Scientist: Our target is the tRNA-binding domain of the phenylalanine–tRNA ligase beta subunit from Syntrophus aciditrophicus, and the site is mostly strands and loops.

The target sequence is: GPSFSNVVVARIIALRRHPNADKLSLCEVTTGDETLPIVCGAPNIHVGDVVPLARIGAEIPGGYTIKRSKIRGELSEGMLCSEEELGIGEDTTGVMILPPNLPLGEDLA

The starting nanobody is: QVQLVESGGGLVQAGGSLRLSCAASGFTSLILAMYWYRQAPGKEREWVAAIIRFGGITEYADSVKGRFTISRDNAKNTVYLQMNSLKPEDTAVYYCYVYEDEEYWGQGTQVTVSA

Co-folded model of the target and the binder:
Amino acid sequence: GPSFSNVVVARIIALRRHPNADKLSLCEVTTGDETLPIVCGAPNIHVGDVVPLARIGAEIPGGYTIKRSKIRGELSEGMLCSEEELGIGEDTTGVMILPPNLPLGEDLA
Amino acid sequence: QVQLVESGGGLVQAGGSLRLSCAASGFTSLILAMYWYRQAPGKEREWVAAIIRFGGITEYADSVKGRFTISRDNAKNTVYLQMNSLKPEDTAVYYCYVYEDEEYWGQGTQVTVSA
Repeated sequence: GPSFSNVVVARIIALRRHPNADKLSLCEVTTGDETLPIVCGAPNIHVGDVVPLARIGAEIPGGYTIKRSKIRGELSEGMLCSEEELGIGEDTTGVMILPPNLPLGEDLA
Repeated sequence: QVQLVESGGGLVQAGGSLRLSCAASGFTSLILAMYWYRQAPGKEREWVAAIIRFGGITEYADSVKGRFTISRDNAKNTVYLQMNSLKPEDTAVYYCYVYEDEEYWGQGTQVTVSA
């Protein structure tokens, strides 16, 4: 079976600097059906980027489940994934950027 | 059973160093951020340091910047606090903290810095 589950195509629709951590961003990320707050530390993201979103309950390589987190006081309802986190590449320097024409909400598994 | 267990506390003279450890066990989730807090007698618990999984991003309270270093070993789910140039004001119980759907606190480890 696939090495991950519940990872979907999403778009970053807003970004702002984390109020308590200069190297973190507060993202608003849409799956088409809903918009979720996500805290991200990747340096390579911009509004409009299409990215893999591991939703709460997602299983990722290493046997880990994604849960709601609070990062420096801000809730994060998922994780934007790198290639390494999804087990499909070795790039750990940033979030994987997907082709912009992919349907929002599509399961990437 | 989810647990956070701190160790490495003790008595040290001012100017000395200590290294605290916090082992996280029983978590089936990817822990994105781990924190140290401290509570001195008669004071409110205060944040000391944080480490965020992405890029090893670290943050420190102003009172400890340049003296304390937080680090983590992701394979062991363990966070460390290297405390250098310790001052009597650093005397406190130090707590490890994680938020994953709910708050988790360790039992704490006592650090005492004598003049």

Colleague: Numbering is sequential along each chain, with no antibody scheme. All structures and outcomes are computed, without experimental confirmation.

Scientist: The starting nanobody is our template. Its Arg53 grazes target Glu85, while CDR3 Glu100 and Asp101 hydrogen-bond to target Ser69 and Arg68. What is your verdict on R53N/E100K/D101Y?

Colleague: Unfavourable; predicted binding falls sharply. No reliable pose emerges. Disrupted CDR3 hydrogen bonds may contribute, but no substitution can be singled out.

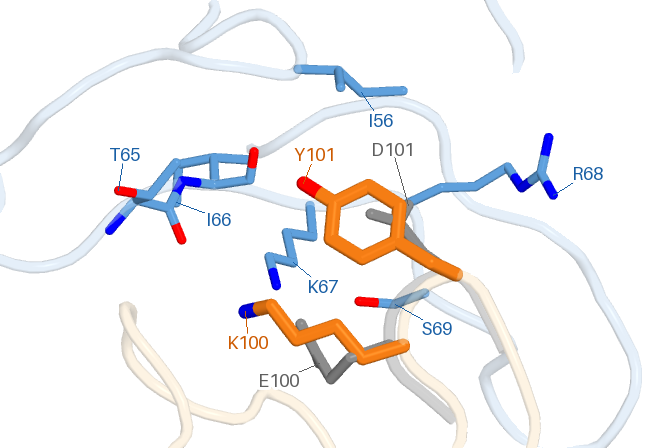
D101Y and E100K on the earlier pose near target Lys67, Arg68 and Ser69, with old side chains gray, new ones orange and target residues blue. Dashes in these pictures mark polar contacts in a single prediction; the text follows the consensus of the predictions, so the two can differ.

Scientist: CDR1 Ser29 rests against target Lys67, and CDR2 Ile57 against target Lys23 and Leu24. What does S29P/I57D do to engagement?

Colleague: It is predicted to weaken, and the pose becomes uncertain. Proline may strain the loop, or aspartate may sacrifice nonpolar contact.

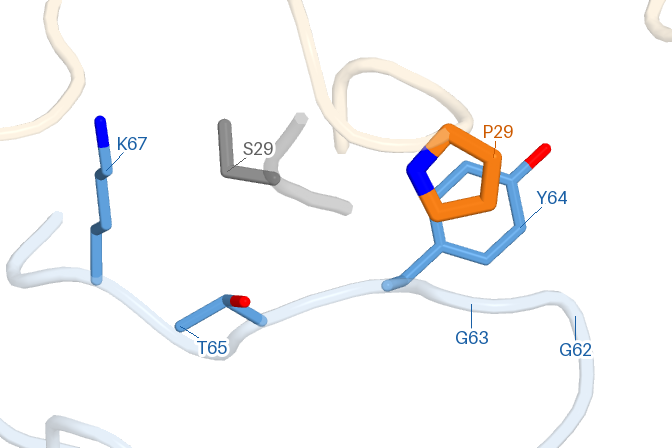
S29P on the earlier pose near target Tyr64, Thr65 and Lys67.

Scientist: CDR1 Tyr35 hydrogen-bonds to the target backbone at Lys70 and Arg72, and lies against Arg72. Does Y35R improve the binder?

Colleague: It appears not; modelled binding is far worse, with no dependable pose. Target Lys70 and Arg72 may repel another positive charge.

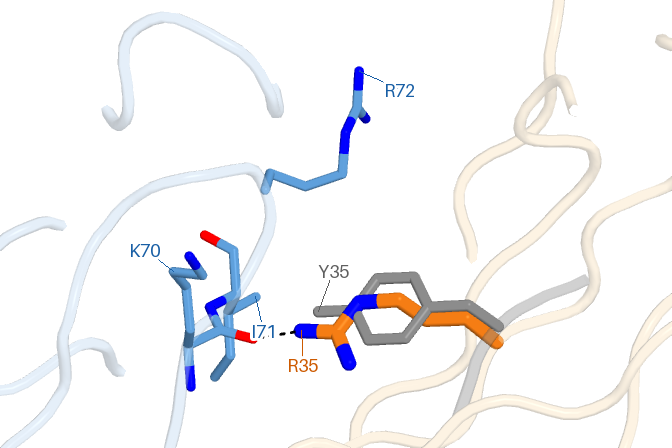
Y35R beside target Lys70, Ile71 and Arg72.

Scientist: Y35W/E100D changes that tyrosine and the glutamate bonded to target Ser69. Would adopting this candidate help?

Colleague: No, it is a large predicted setback, without a convincing pose. Tryptophan may be too bulky, or aspartate too short.

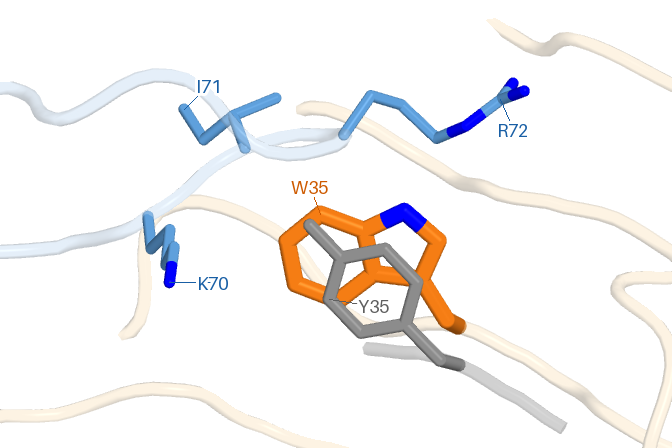
Y35W beside target Lys70, Ile71 and Arg72.

Scientist: CDR1 Leu32 touches target Ile71, and CDR2 Phe54 covers target Cys40, Gly41 and Met79. Would L32H/F54S outcompete the template?

Colleague: Plausibly yes, by a wide computed margin, so it becomes the template. Binder His32 meets target Ile66, Ser69 and Met79, while binder Ser54 touches target Cys40 and hydrogen-bonds to Gly41's backbone. Either substitution could outweigh binder Glu100's lost hydrogen bond.

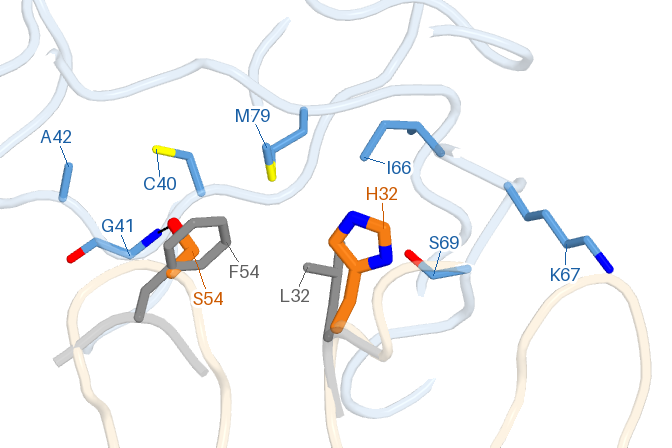
F54S and L32H near target Cys40, Gly41, Ile66, Ser69 and Met79.

Scientist: CDR1 Leu30 nestles among target Ile60, Tyr64, Ile66 and Met79, and CDR3 Tyr99 lies on target Ser69, Lys70 and Leu75. How does L30I/Y99G affect affinity?

Colleague: Predicted affinity decreases greatly, and the binder has no clear placement. Packing may suffer at both patches.

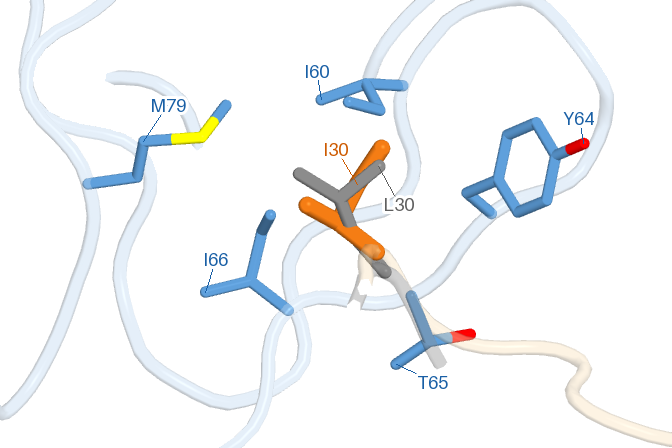
L30I among target Ile60, Tyr64, Ile66 and Met79.

Scientist: L30Y/E59P replaces that leucine and CDR2 Glu59, which touches target Ala21 and forms a salt bridge with Arg72. Your verdict?

Colleague: Strongly unfavourable for predicted binding. In a different pose, binder Tyr30 has no stable contact and Pro59 only brushes target Asp107 and Leu108. Tyrosine may overfill the hydrophobic patch, or proline distort the backbone.

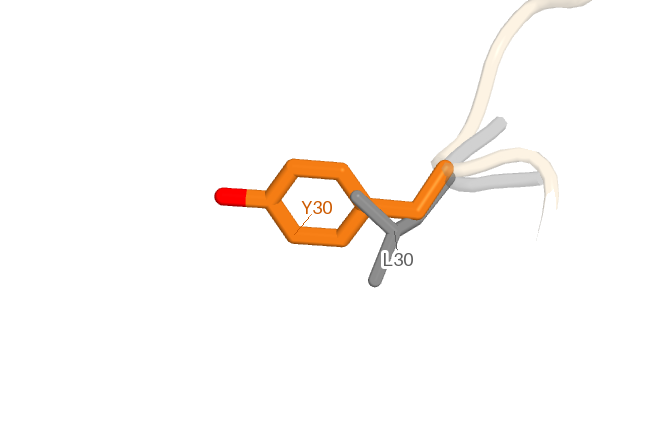
L30Y, with the old binder laid onto the new pose and no target residue close enough to draw.

Scientist: What about engagement with Y35D, replacing the tyrosine bonded to target Lys70 and Arg72?

Colleague: Expect weaker engagement. Binder Asp35 keeps the bond to target Arg72's backbone, but the pose shifts. Despite new contacts elsewhere, binder Thr28 and Leu30 lose their backbone bonds to target Thr65, which may explain the decline.

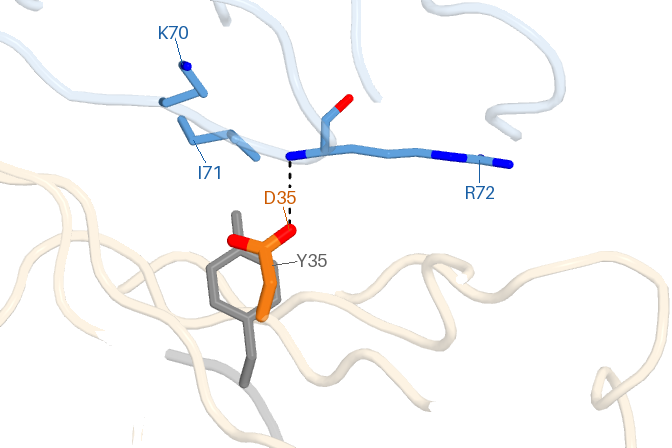
Y35D beside target Lys70, Ile71 and Arg72.

Scientist: Y99G alone removes the ring lying on target Ser69, Lys70 and Leu75. Is the binder improved?

Colleague: Apparently not; computed binding worsens. Glycine only skims target Ser69 and Lys70, and binder His32 loses its Ser69 contact. Nothing seems to replace the ring's packing.

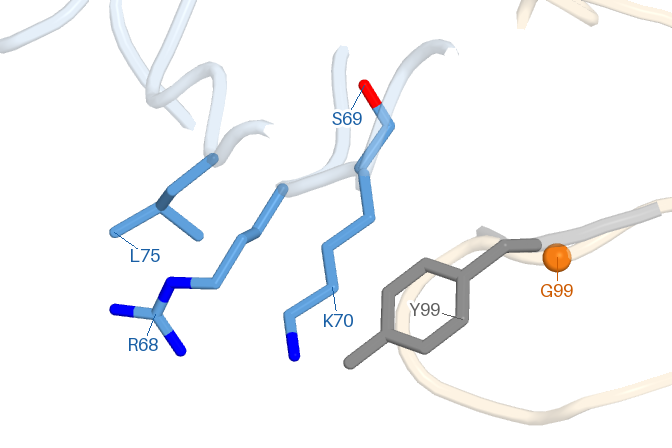
Y99G near target Ser69, Lys70 and Leu75.

Scientist: Binder His32 contacts target Ile66, Ser69 and Met79. Would switching to H32Q help?

Colleague: Yes, it is a predicted improvement and becomes the template. Glutamine retains only the contact with target Ser69, so the contacts don't explain the gain.

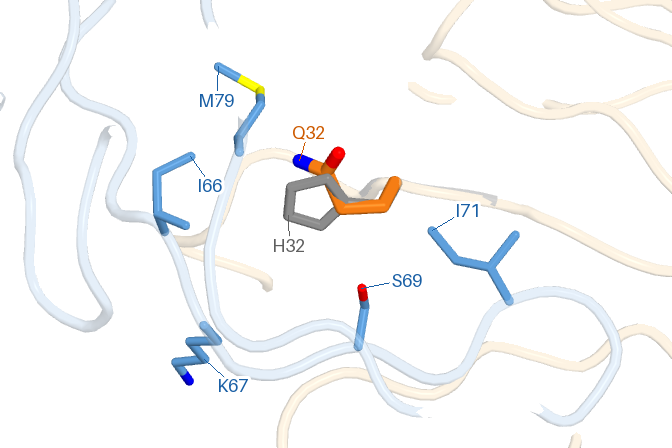
H32Q near target Ile66, Ser69 and Met79.

Scientist: Would L30I alone, replacing the leucine in the target's hydrophobic patch, outcompete this template?

Colleague: No, it is expected to lose. Isoleucine keeps the other contacts but misses target Met79, perhaps because branching nearer the backbone alters its reach.

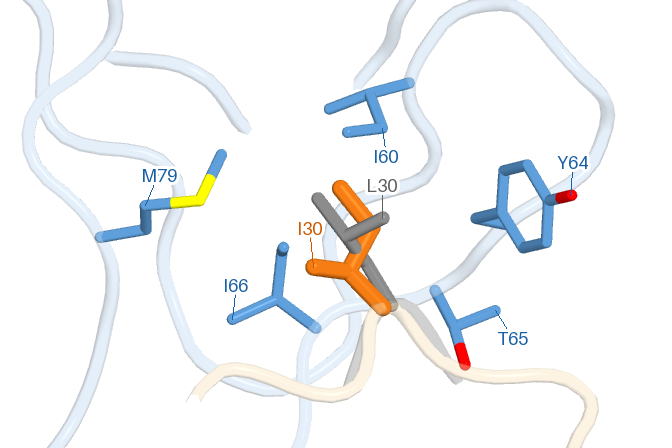
L30I among target Ile60, Tyr64, Ile66 and Met79.

Scientist: Y99F takes the hydroxyl off the ring against target Ser69, Lys70 and Leu75. What happens to affinity?

Colleague: Modelled affinity decreases. Phenylalanine loses target Leu75, although binder Glu100 regains its bond to target Ser69. The hydroxyl may supply useful reach.

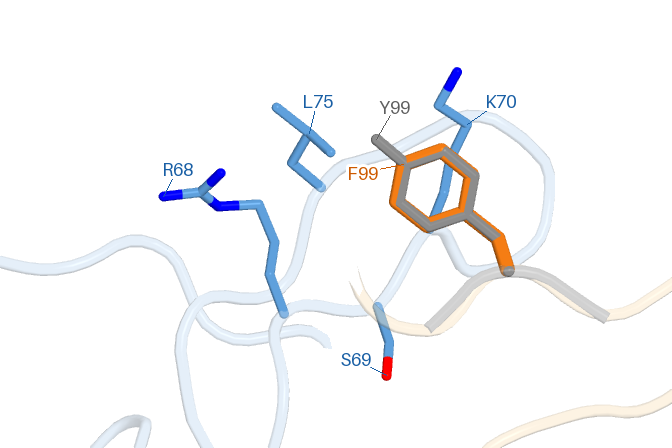
Y99F near target Ser69, Lys70 and Leu75.

Scientist: Binder Ser29 sits against target Lys67. How do you judge S29L?

Colleague: Unfavourable; predicted binding drops steeply. Leucine contacts target Tyr64 instead. Binder Thr28 loses its backbone bond to target Thr65, and binder Leu30 loses target Ile60 and Met79, suggesting that the bulk displaces CDR1.

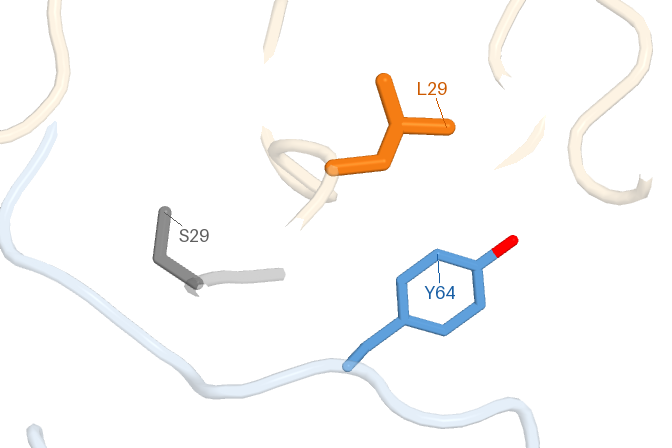
S29L near target Tyr64, with the old binder laid onto the new pose.

Scientist: S29N/S54F/Y99N changes that serine, the serine bonded to target Gly41, and the tyrosine reaching target Leu75. What follows for engagement?

Colleague: It is predicted to be much weaker. Binder Asn29 keeps target Lys67, binder Phe54 touches target Gly41, Ala42 and Gly94 without serine's hydrogen bond, and binder Asn99 bonds backbone-to-backbone with target Lys70. Losing serine's bond and tyrosine's packing could both matter.

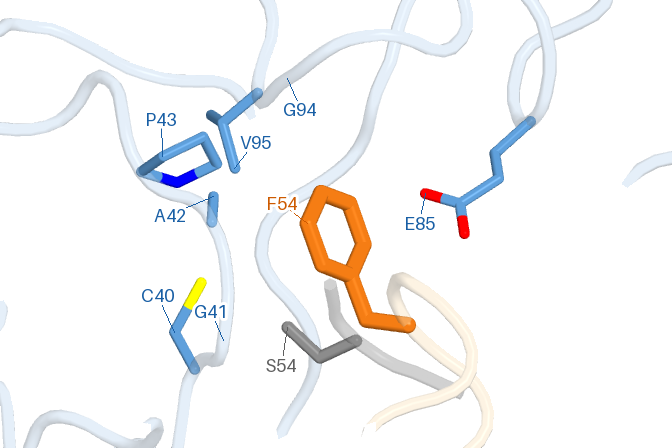
S54F near target Cys40, Gly41, Ala42 and Gly94.

Scientist: L30I/Q32R/Y99N alters the binder's contacts with the hydrophobic patch, target Ser69 and target Leu75. Is this candidate better?

Colleague: It appears not; computed binding is far worse, with no trustworthy pose. Arginine near target Lys67 may add repulsion to poorer packing.

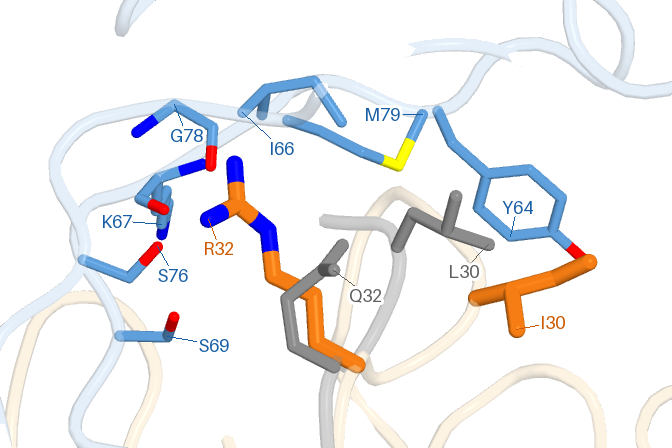
Q32R and L30I on the earlier pose near target Ile66, Lys67, Ser69 and Met79.

Scientist: CDR1 Thr28 pairs with target Thr65's backbone, binder Ser54 bonds to target Gly41, and binder Tyr99 reaches target Leu75. Would adopting T28I/S54G/Y99N help?

Colleague: No, it is a major predicted setback. Isoleucine keeps the pairing and asparagine bonds to target Lys70's backbone, but glycine merely grazes target Glu85. New contacts elsewhere apparently cannot offset the losses.

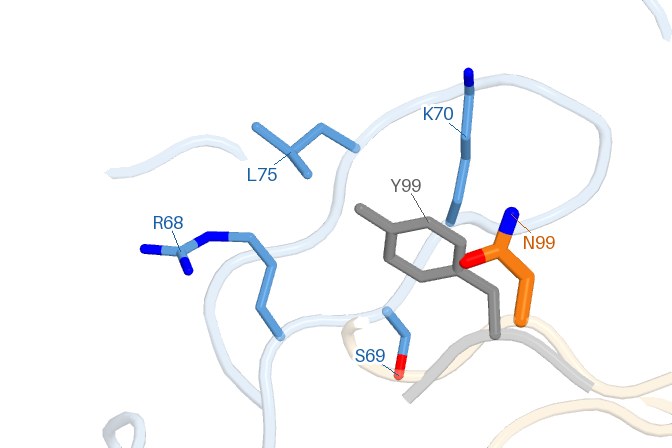
Y99N near target Ser69, Lys70 and Leu75.

Scientist: L30D/E59Y/D101Q replaces the leucine in the hydrophobic patch and the acidic partners of target Arg72 and Arg68. Would it outcompete the template?

Colleague: No, it is expected to lose badly, and no pose is reliable. Burying aspartate among hydrophobic residues is one plausible cause.

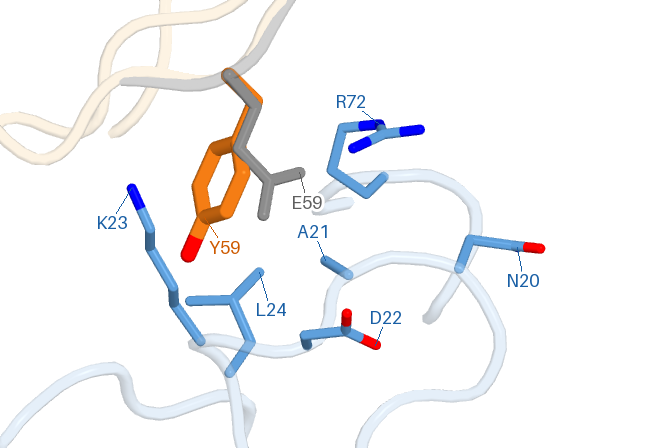
E59Y on the earlier pose near target Ala21, Lys23 and Arg72.

Scientist: Binder Tyr99 covers target Ser69, Lys70 and Leu75, while CDR3 Glu103 has no stable contact. How does Y99G/E103D affect affinity?

Colleague: Predicted affinity is about the same, so the template stays. Target Lys70 gains a backbone bond with binder Gly99 and a salt bridge with binder Asp103. These may offset losing the ring and binder Asp101's bonds to target Arg68.

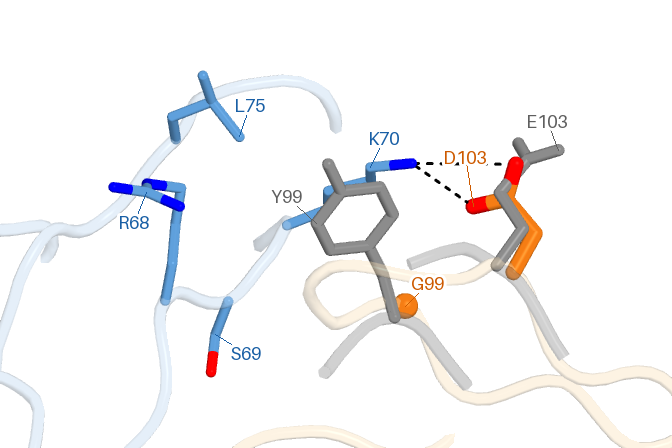
Y99G and E103D near target Arg68, Ser69, Lys70 and Leu75.

Scientist: Y35N/Y99G/E103D also replaces the tyrosine bonded to target Lys70 and Arg72. What is the verdict against the template?

Colleague: Favourable; predicted binding goes up, and all three substitutions are kept. Binder Gly99 and Asp103 again hold target Lys70. Binder Asp101 gains a salt bridge with target Arg68, while binder Glu59 loses its bridge to target Arg72. Comparison with the previous candidate credits Y35N in this setting, probably indirectly, since asparagine hardly reaches target Arg72.

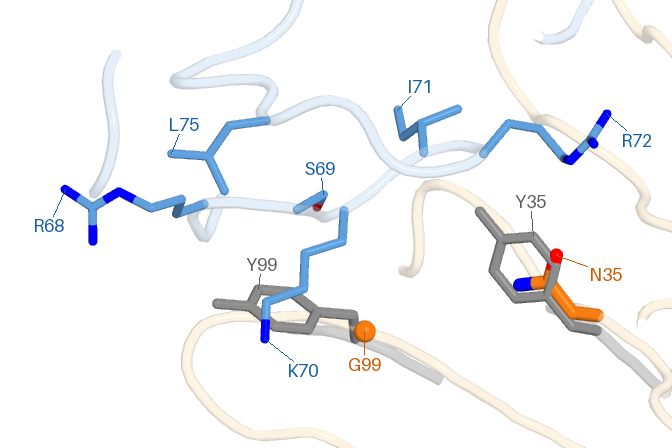
Y99G and Y35N near target Arg68, Lys70 and Arg72.

Scientist: Which design is best overall?

Colleague: The one carrying L32Q/Y35N/F54S/Y99G/E103D, predicted to bind far better than the start, with a confidently modelled interface.

Its sequence is: QVQLVESGGGLVQAGGSLRLSCAASGFTSLIQAMNWYRQAPGKEREWVAAIIRSGGITEYADSVKGRFTISRDNAKNTVYLQMNSLKPEDTAVYYCYVGEDEDYWGQGTQVTVSA

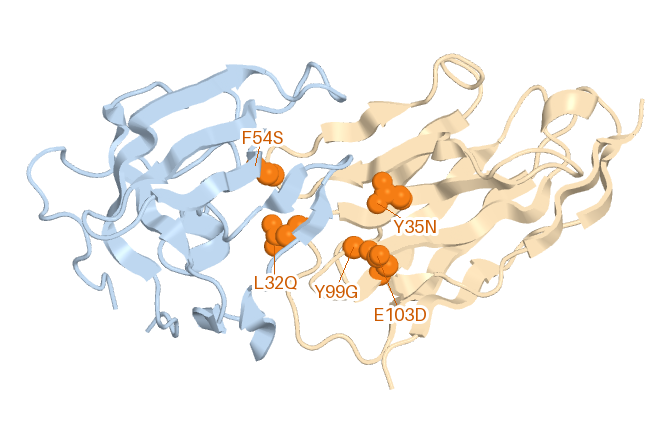
The final complex, with target pale blue, binder pale orange and side chains differing from the start as orange spheres.

Scientist: What does this target want from a binder?

Colleague: The predictions favour a CDR1 backbone paired with target Thr65, with a small serine at binder position 29 and leucine at 30 filling the hydrophobic patch. They favour glutamine at binder position 32, and the best design has a small hydrogen-bonding serine at 54 beside target Gly41. Binder Trp47, Ile52 and Ile57 supply packing around target Arg72, Ile71 and Leu24.

Acidic CDR3 residues suit the target's basic Lys67, Arg68 and Lys70. Binder position 99 works as tyrosine, or as glycine alongside Asp103, and in that latter setting asparagine beats tyrosine at 35. The predictions discourage bulk at binder position 29, replacing Leu30, and either charge at 35. They also favour judging substitutions together, since one that hurts alone can belong to a better combination.